# Mutations in a minibinder against a Streptomyces HAD-IA family hydrolase

The binder covers a stretch of helices and loops on a Streptomyces HAD-IA family hydrolase, where exposed hydrophobic side chains lie beside a run of acidic ones. All structures and outcomes here are model predictions, and none has been tested experimentally.

Target sequence: MRYDLVIFDNDGVLVDSEPISNALLASYLTELGHPTTYAESLRDYMGAAMHRVHDLVAERGGKPLPEDFDAEFNRRVFAAFQQELEPVPGIVDVLEKLTAEGVPYCVASSGGHDRIRVGHLKTGLDEWFEDEWIFSSEDVEKGKPAPDLFLYAADQMGVAPQNCVVIEDSPLGMQAAQAAGMDVFAFTSMIPQDRLEGATAHFSDMGQLLQLLS

Starting binder: MPRRRRRSRSKKARMERRVSLMLRAMSKIYSPDEAIEIVDEWLKNGNEGFTREELLIIRDELIKKKKKEKKK

Backbone model:
């Protein structure tokens, strides 16, 4: 194993949440008078923390989001997760390999801590991650595409950035990993490879990721 | 040095940890009354992520929390 730490994104990498979250975000923004398609949500918000949603809505003008926007969105996401959320196919095989080989791994996500763990509980992934291995945009001043979250995760895990690999599925997450001086393997399940060209390697299923981590 | 391997936990300790994580998440999203209603629906219809034993414990803890909040 070439790397001393594997840093997983959560949404779209561990849990198959992006179809659910982006459909909900698009529908809720539209309900509030900010017409947004699913495709536009993927383009603008995938991999981002909630403050980016507020920033882009404000930048585009019009009616500000209500004060309870984050709370109401979180309620909708929580409910949908309990009905629909699944692990990303093949991810448990990757975690089993890393665990068997004694390779450290952790989570670095734009989602809040409680959202991350709710998804882990629903999908059974909570058994794979100690609480001390969960890092969130809540823990840093600047989220993706800034490097701060990935640098924080590496620091907390005691590994230098050049010895880390990030597993990501978004342009913002890829940019954050590159800015952190880390290799990044890009999962091309939802975002086409031509938007992720700068990654160290690309993969389209977790079997290919197993090969890259060998 | 940060911990690099998962803790070995008994079945009981795993259940208690999972219950604690869910209670923390629900308390940030819902009032005690709302959370109890949701858990009652899960007890009736199921929730694939949790055993019935886990749901009963979560419900019990939410009822205790509701009583504690009313005393404030």
């Amino acid at each position: 194993m070439r790397y001393d730490l594997v840093i997983f994104d959560n949404d779209g990498v561990l849990v198959d949440s992006e179809p659910i979250s982006n459909a909900l975000l698009a529908s809720y923004l539209t309900e509030l008078g900010h017409p947004t398609t699913y495709a536009e949500s993927l383009r603008d918000y995938m991999g981002a923390a909630m403050h980016r949603v507020h920033d882009l809505v404000a930048e585009r003008g019009g009616k500000p989001l209500p004060e309870d926007f984050d709370a109401e969105f979180n309620r909708r996401v929580f409910a949908a997760f309990q009905q629909e959320l699944e692990p990303v196919p093949g991810i448990v095989d990757v975690l089993e390999k890393l665990t068997a080989e004694g390779v450290p791994y952790c989570v670095a996500s734009s989602g809040g801590h409680d959202r991350i763990r709710v998804g882990h509980l629903k999908t059974g992934l909570d058994e794979w991650f100690e609480d001390e291995w969960i890092f969130s945009s809540e823990d840093v001043e600047k989220g993706k595409p800034a490097p701060d979250l990935f640098l924080y995760a590496a620091d907390q895990m005691g590994v230098a950035p050049q010895n880390c690999v990030v597993i990501e599925d978004s342009p913002l997450g890829m940019q954050a990993a590159q800015a952190a001086g880390m290799d990044v393997f890009a999962f091309t399940s939802m975002i086409p490879q031509d938007r992720l060209e700068g990654a160290t390697a690309h993969f389209s299923d977790m079997g290919q990721l197993l090969q890259l981590l060998s | 040095m940060p911990r690099r391997r998962r803790r070995s936990r008994s079945k009981k300790a795993r259940m208690e940890r999972r219950v604690s994580l869910m209670l923390r998440a629900m308390s940030k999203i819902y009032s005690p009354d709302e959370a109890i209603e949701i858990v009652d629906e899960w007890l009736k219809n199921g929730n694939e992520g949790f055993t019935r034993e886990e749901l009963l414990i979560i419900r019990d803890e939410l009822i205790k929390k509701k009583k504690k909040e009313k005393k404030k």

The 72-residue binder lays an arginine-rich N-terminal loop along the target's Glu127, Glu130 and Trp133. Its first helix crosses the target's Leu121, Asp114 and Phe78, while its second helix and the following loop reach Arg75, Gln82 and Lys122. Each design is compared with the parent, the best design so far. Mutated residues are always the binder's, and their contact partners are the target's.

## R7V

Arg7, in the N-terminal loop, forms salt bridges with the target's Glu130 and Glu132 and a backbone hydrogen bond to Glu130. R7V is expected to weaken the complex, so the parent stays. Valine still touches Glu130, but those polar links disappear, as do hydrogen bonds from the binder's Arg3 and Arg6. The charge pairs probably hold the neighbouring loop in place.

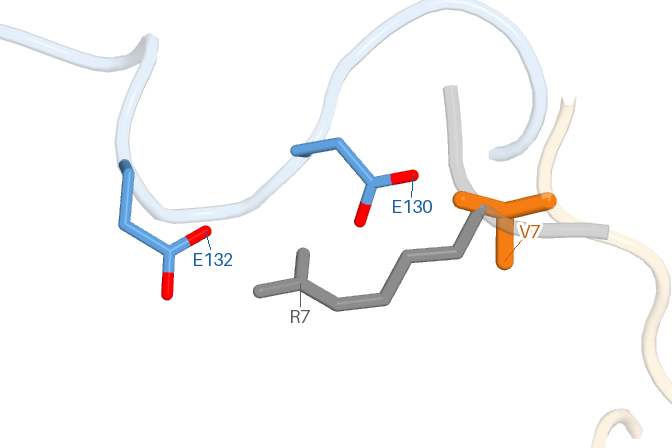
R7V beside the target's Glu130 and Glu132, with the old side chain gray, the new one orange and target residues blue. Here and below, any dashes link polar atoms that lie close in one sampled model; some don't hold up in repeat predictions, and the text doesn't count them.

## R9P, R14P, R18H and K28R

Loop residue Arg9 pairs with the target's Glu130. In the first helix, Arg14 pairs with Glu127, Arg18 with Asp126 and Lys28 with Asp114. Following these mutations, the predicted complex is far less stable, and the design is dropped. The binder cannot be placed reliably. Lost charges and a proline inside a helix are both plausible causes.

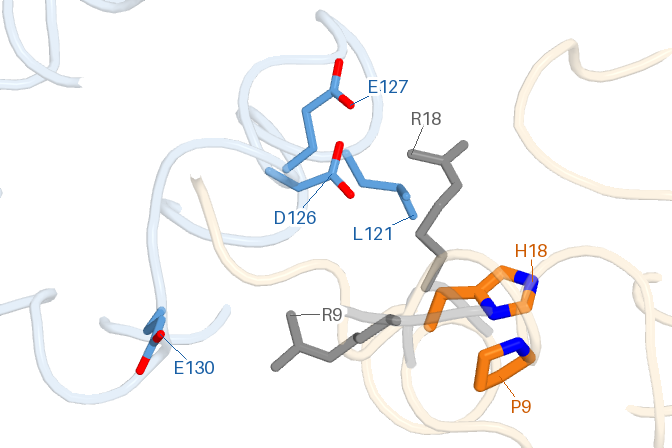
R18H and R9P with the target's Leu121, Asp126, Glu127 and Glu130.

## R9K

This mutation keeps the positive charge with which Arg9 meets the target's Glu130. Carrying R9K, the binder is predicted to bind more weakly than the parent, which is retained. Lysine preserves the salt bridge, yet the binder's Pro2 leaves Met157, and Arg3 and Arg6 lose hydrogen bonds. Arginine's broader guanidinium group may position the loop in a way that charge alone cannot.

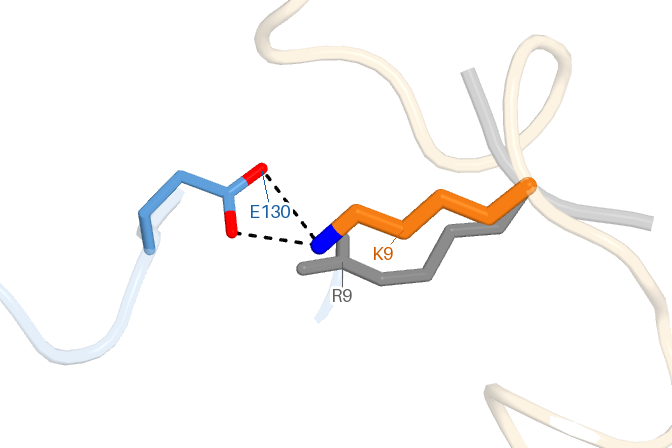
R9K next to the target's Glu130.

## R6F, K28Y, E34Y and G49R

Arg6 lies against the target's Trp128 and Trp133 and hydrogen-bonds to the Glu127 backbone. Lys28 pairs with Asp114, Glu34 in the second helix pairs with Arg75, and loop residue Gly49 grazes Leu121 and Lys122. The set is expected to weaken the complex greatly and is discarded.

Phe6 touches Trp128 and Glu130 without the hydrogen bond, Tyr28 meets Asp114 without a salt bridge, and Tyr34 has no lasting partner. Arg49 gains a hydrogen bond to the Lys122 backbone, apparently too little to offset the polar losses.

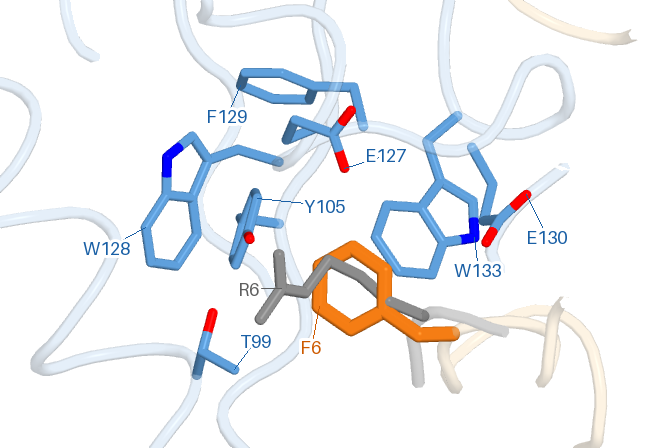
R6F among target residues including Glu127, Trp128, Glu130 and Trp133.

## R17V and W42F

Arg17, in the first helix, pairs with the target's Asp131 and hydrogen-bonds to the Phe129 backbone, despite lying near the positive Arg117. Trp42, in the second helix, rests against Phe78 and Gln82. With both mutations, the modelled complex is much less stable, and the parent stands. No dependable binding arrangement emerges. Valine cannot make arginine's polar bonds and phenylalanine covers less surface than tryptophan, so either could contribute.

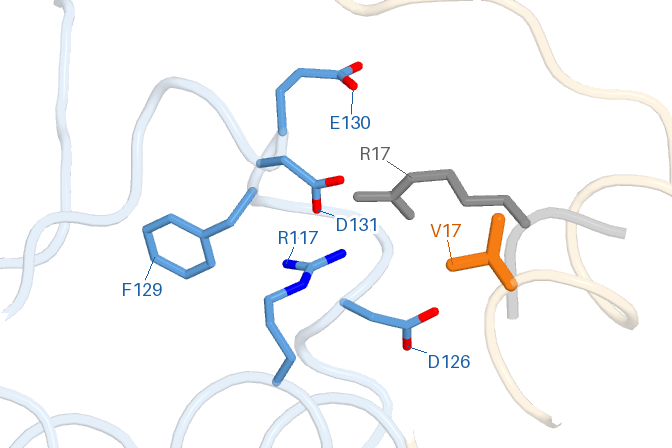
R17V near the target's Arg117, Phe129 and Asp131.

## R17K

Here Arg17, the partner of the target's Asp131 and Phe129, changes alone. With R17K, predicted binding is weaker, so arginine stays. Lysine keeps the salt bridge but loses the backbone hydrogen bond. The binder shifts, gaining contacts around Val118, Phe78 and Arg75 while its N-terminus lets go of Met157, Trp133 and Pro104. Arginine's ability to bond in several directions at once likely fixes the helix's position.

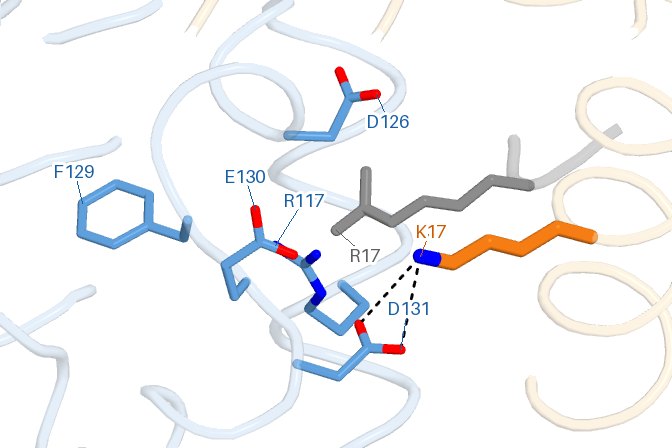
R17K with the target's Arg117, Phe129 and Asp131.

## S8Y

Ser8 sits in the N-terminal loop with no lasting target contact. S8Y is expected to strengthen the complex, and this design becomes the parent. Tyrosine finds no steady partner either, although the binder's Arg18 gains a hydrogen bond to the target's Leu121 backbone. The effect may be indirect, and the contacts do not establish a cause.

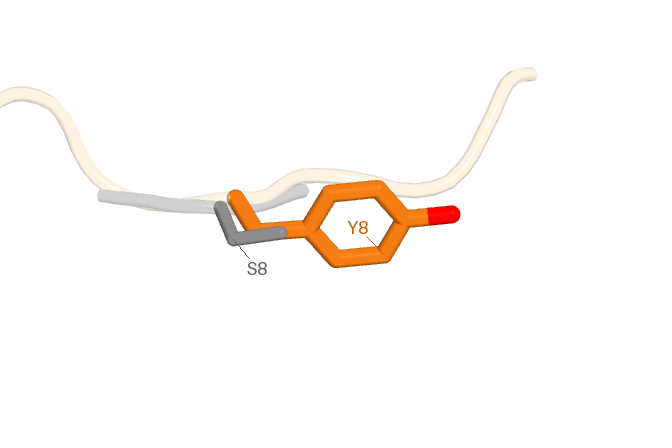
S8Y, with no target residue close enough to be drawn.

## R5V, R18I, L21M and G49E

Arg5 brushes the target's Trp133, and Gly49 brushes Leu121 and Lys122. Arg18 and Leu21 both lie against Leu121, with Arg18 also bonding to its backbone and pairing with Asp126. Following these mutations, the predicted complex is far less stable, and none is kept. The binder's position becomes uncertain. Losing Arg18's polar bonds is a reasonable suspect, but is not tested separately.

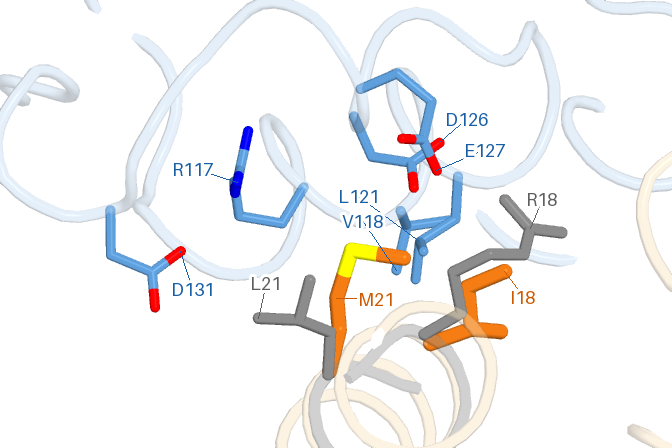
R18I and L21M laid onto the parent's pose, near the target's Arg117, Leu121 and Asp126.

## R14H and M22V

In the first helix, Arg14 pairs with the target's Glu127, while Met22 spans Phe78 and Leu121. Carrying both mutations, the binder is predicted to bind much more weakly, and the parent is unchanged. There is no trustworthy pose to inspect. Histidine is mostly neutral, and valine is short and less suited to a helix, so both could plausibly loosen the interface.

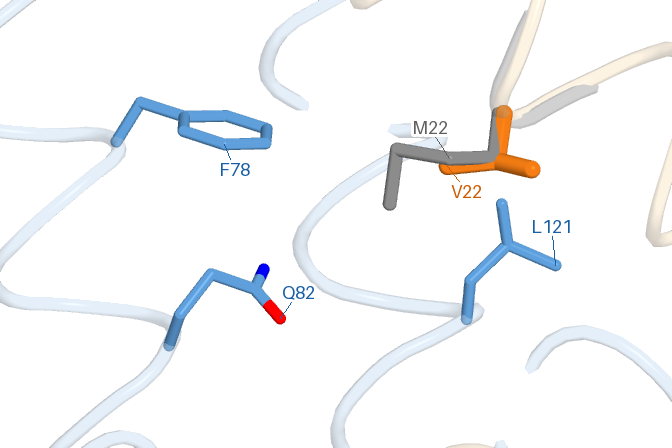
M22V with the target's Phe78, Gln82 and Leu121.

## R9Y, I29F, Y30L and E48Y

Arg9 pairs with the target's Glu130. Ile29 and Tyr30, where the first helix ends, both contact Arg75 and Phe78, and Ile29 makes a backbone hydrogen bond to Arg75. Loop residue Glu48 skims Lys122. These mutations are expected to weaken the complex considerably and are set aside.

Tyr9 hardly reaches Glu130. Phe29 and Leu30 keep Phe78 but lose Arg75, with Phe29 touching Asn74 instead. New contacts, including Tyr48 against Lys122, seem unable to compensate for these losses.

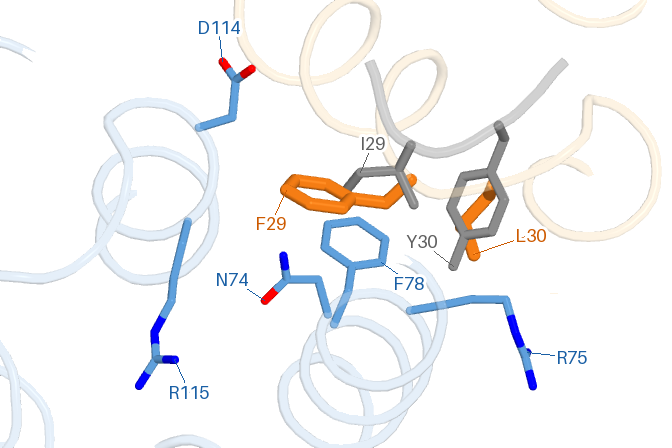
I29F and Y30L near the target's Asn74, Arg75 and Phe78.

## M15I and G49A

Met15, in the first helix, has no steady target partner, and Gly49 only grazes Leu121 and Lys122. Following the two mutations, the modelled complex is more stable, and both pass into the new parent.

Ile15 remains off the interface, while Ala49 settles against Lys122. The binder's Leu21 gains Arg117, although Arg18 loses its hydrogen bond to Leu121 and Asn47 its bond to Gln82. Alanine may fill a small gap or stiffen the loop, but Ile15 could also contribute.

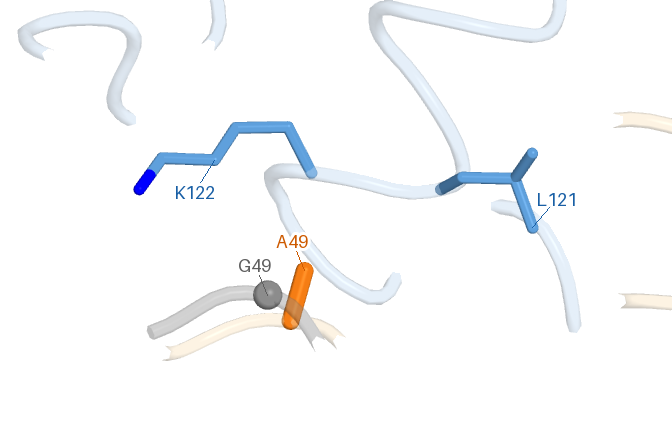
G49A beside the target's Leu121 and Lys122.

## R5S and N47H

Both loop residues make only glancing contact, Arg5 with the target's Trp133 and Asn47 with Gln82. With these mutations, predicted binding is about the same, so the parent stays. Ser5 remains peripheral, and His47 hydrogen-bonds to Gln82. The binder's Glu48 now lies against Lys122 but also near the negative Glu86, so attraction and repulsion may cancel.

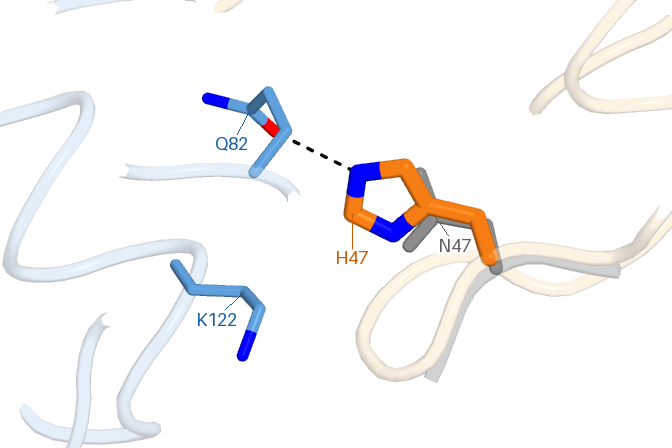
N47H with the target's Gln82 and Lys122.

## R5S, S20K, K28H and N47H

The same loop mutations are joined by two in the first helix, where Ser20 has no steady contact and Lys28 pairs with the target's Asp114. The combination is expected to strengthen the complex and becomes the parent.

His28 stays against Asp114, trading the salt bridge for a hydrogen bond, and His47 again bonds to Gln82. Lys20 has no lasting partner. Since the loop pair made little difference alone, the gain probably involves S20K, K28H or both. Histidine may fit Asp114 more snugly, or the added lysine may suit the acidic surface.

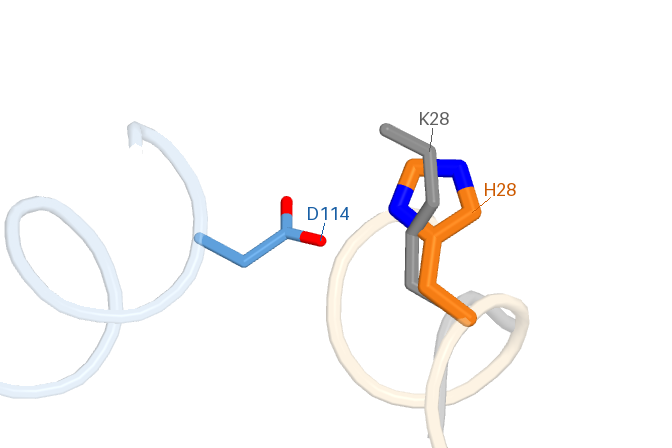
K28H next to the target's Asp114.

## R6M, R24E, W42S and A49P

Arg6 bonds to the target's Glu127 backbone and contacts Trp128 and Trp133, while Arg24 now just brushes Asp114. Trp42 covers Phe78 and Gln82, and Ala49 meets Lys122. Following these mutations, the predicted complex is far less stable, and the parent is kept.

Met6 touches more of the target but loses the hydrogen bond, Glu24 has no steady partner, and Pro49 adds Gly124. Ser42 leaves Phe78, as do the binder's Met22 and Met26. The breakup of this hydrophobic cluster is a likely contributor.

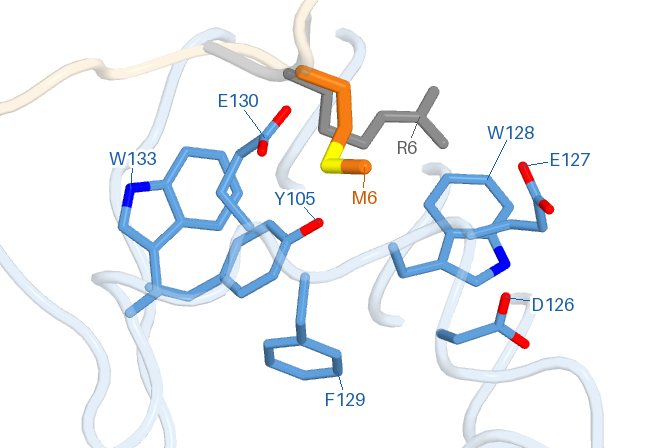
R6M among target residues including Glu127, Trp128, Phe129, Glu130 and Trp133.

## P2F

Pro2, near the binder's N-terminal tip, rests against the target's Met157. Carrying P2F, the binder is predicted to bind about as well as the parent, and the mutation is not adopted. Phenylalanine makes no lasting contact, which suggests that the contact with Met157 contributes little.

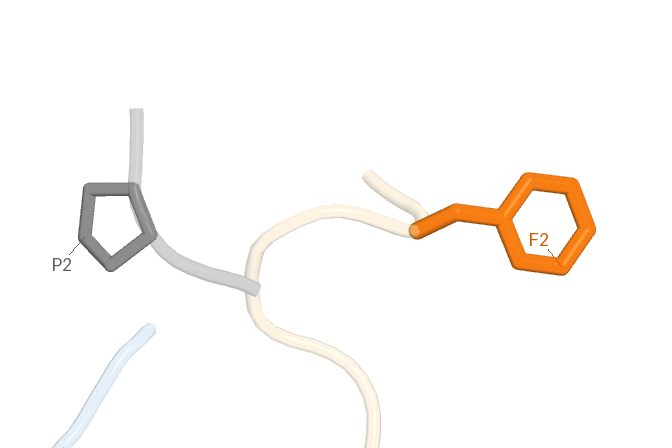
P2F with the old binder laid onto the new pose and no target residue close enough to be drawn.

## R3G and R17W

Arg3 makes a backbone hydrogen bond to the target's Trp133. Arg17 pairs with Asp131 and now bonds to the backbones of both Asp126 and Phe129. The mutations are expected to weaken the complex and are not retained.

The binder shifts, leaving Trp17 against Leu121 without arginine's polar bonds and Gly3 only loosely near Trp133. Its Arg6 and Arg7 also lose contacts. This resembles the response to R17K, though glycine's flexibility may add to it.

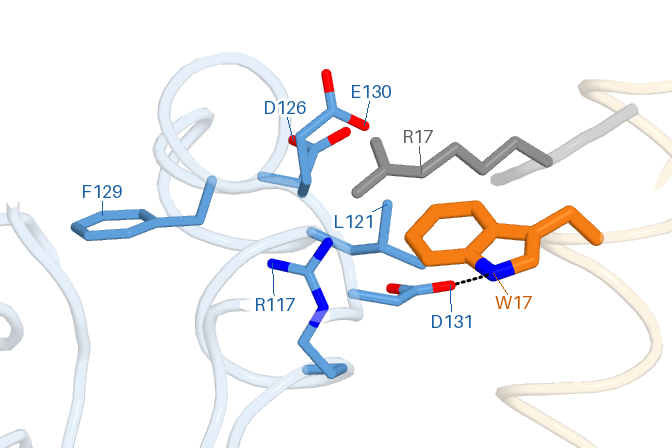
R17W near the target's Leu121, Asp126, Phe129 and Asp131.

## R6E and R14Y

Both arginines engage the target's Glu127, Arg6 through its backbone and Arg14 through a salt bridge. Arg6 also lies against Trp128 and Trp133. Following the mutations, the modelled complex is less stable, so the parent remains.

The pose moves, Glu6 has no steady partner, and Tyr14 hydrogen-bonds to Asp126 instead. The binder's Pro2, Arg3 and Arg7 lose contacts too. Removing positive charge and adding a carboxylate probably pushes the loop off this acidic surface.

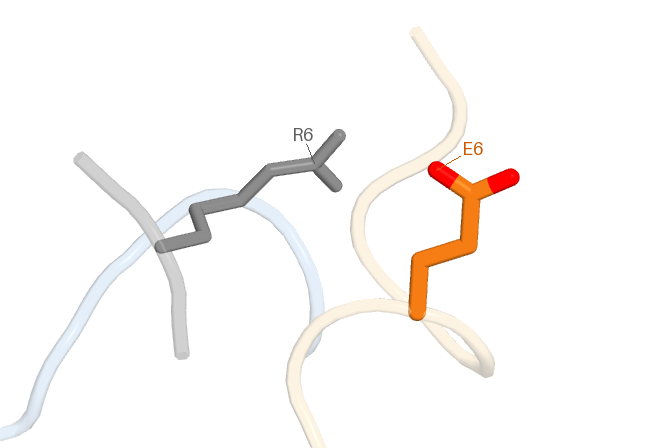
R6E with the old binder laid onto the new pose and no target residue close enough to be drawn.

## The resulting binder

The best design carries R5S, S8Y, M15I, S20K, K28H, N47H and G49A. It is predicted to bind far better than the starting binder, with a confidently modelled interface.

Final binder: MPRRSRRYRSKKARIERRVKLMLRAMSHIYSPDEAIEIVDEWLKNGHEAFTREELLIIRDELIKKKKKEKKK

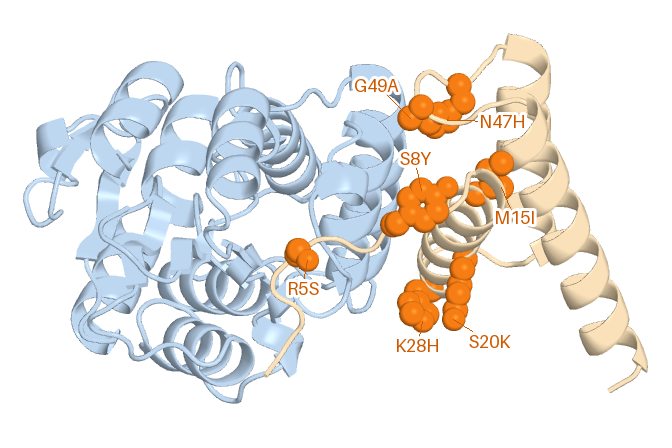
The whole final complex, with the target pale blue, the binder pale orange and side chains that differ from the start as orange spheres.

## What this target wants

The predictions favor arginines facing the target's acidic stretch from Asp126 to Glu132. The evidence is clearest at binder positions 7, 9 and 17, and even lysine falls short at 9 and 17. Arginine also looks preferable at 6, 14 and 18, although these change only in combinations.

They also favor keeping the hydrophobic cover that the binder's Leu21, Met22, Met26, Ile29, Tyr30, Trp42 and Phe50 give the target's Phe78 and Leu121, along with the binder's Glu34 opposite Arg75. This rests on contacts and grouped mutations. At the edges, the best design uses histidines at 28 and 47 to hydrogen-bond with the target's Asp114 and Gln82, and a small alanine at 49 against Lys122.

Positions 8, 15 and 20 make no steady contact yet change in improved designs, so they merit further exploration. The predictions argue against exchanging the anchoring arginines for neutral or acidic residues, shrinking the side chains over Phe78, or placing proline in the first helix.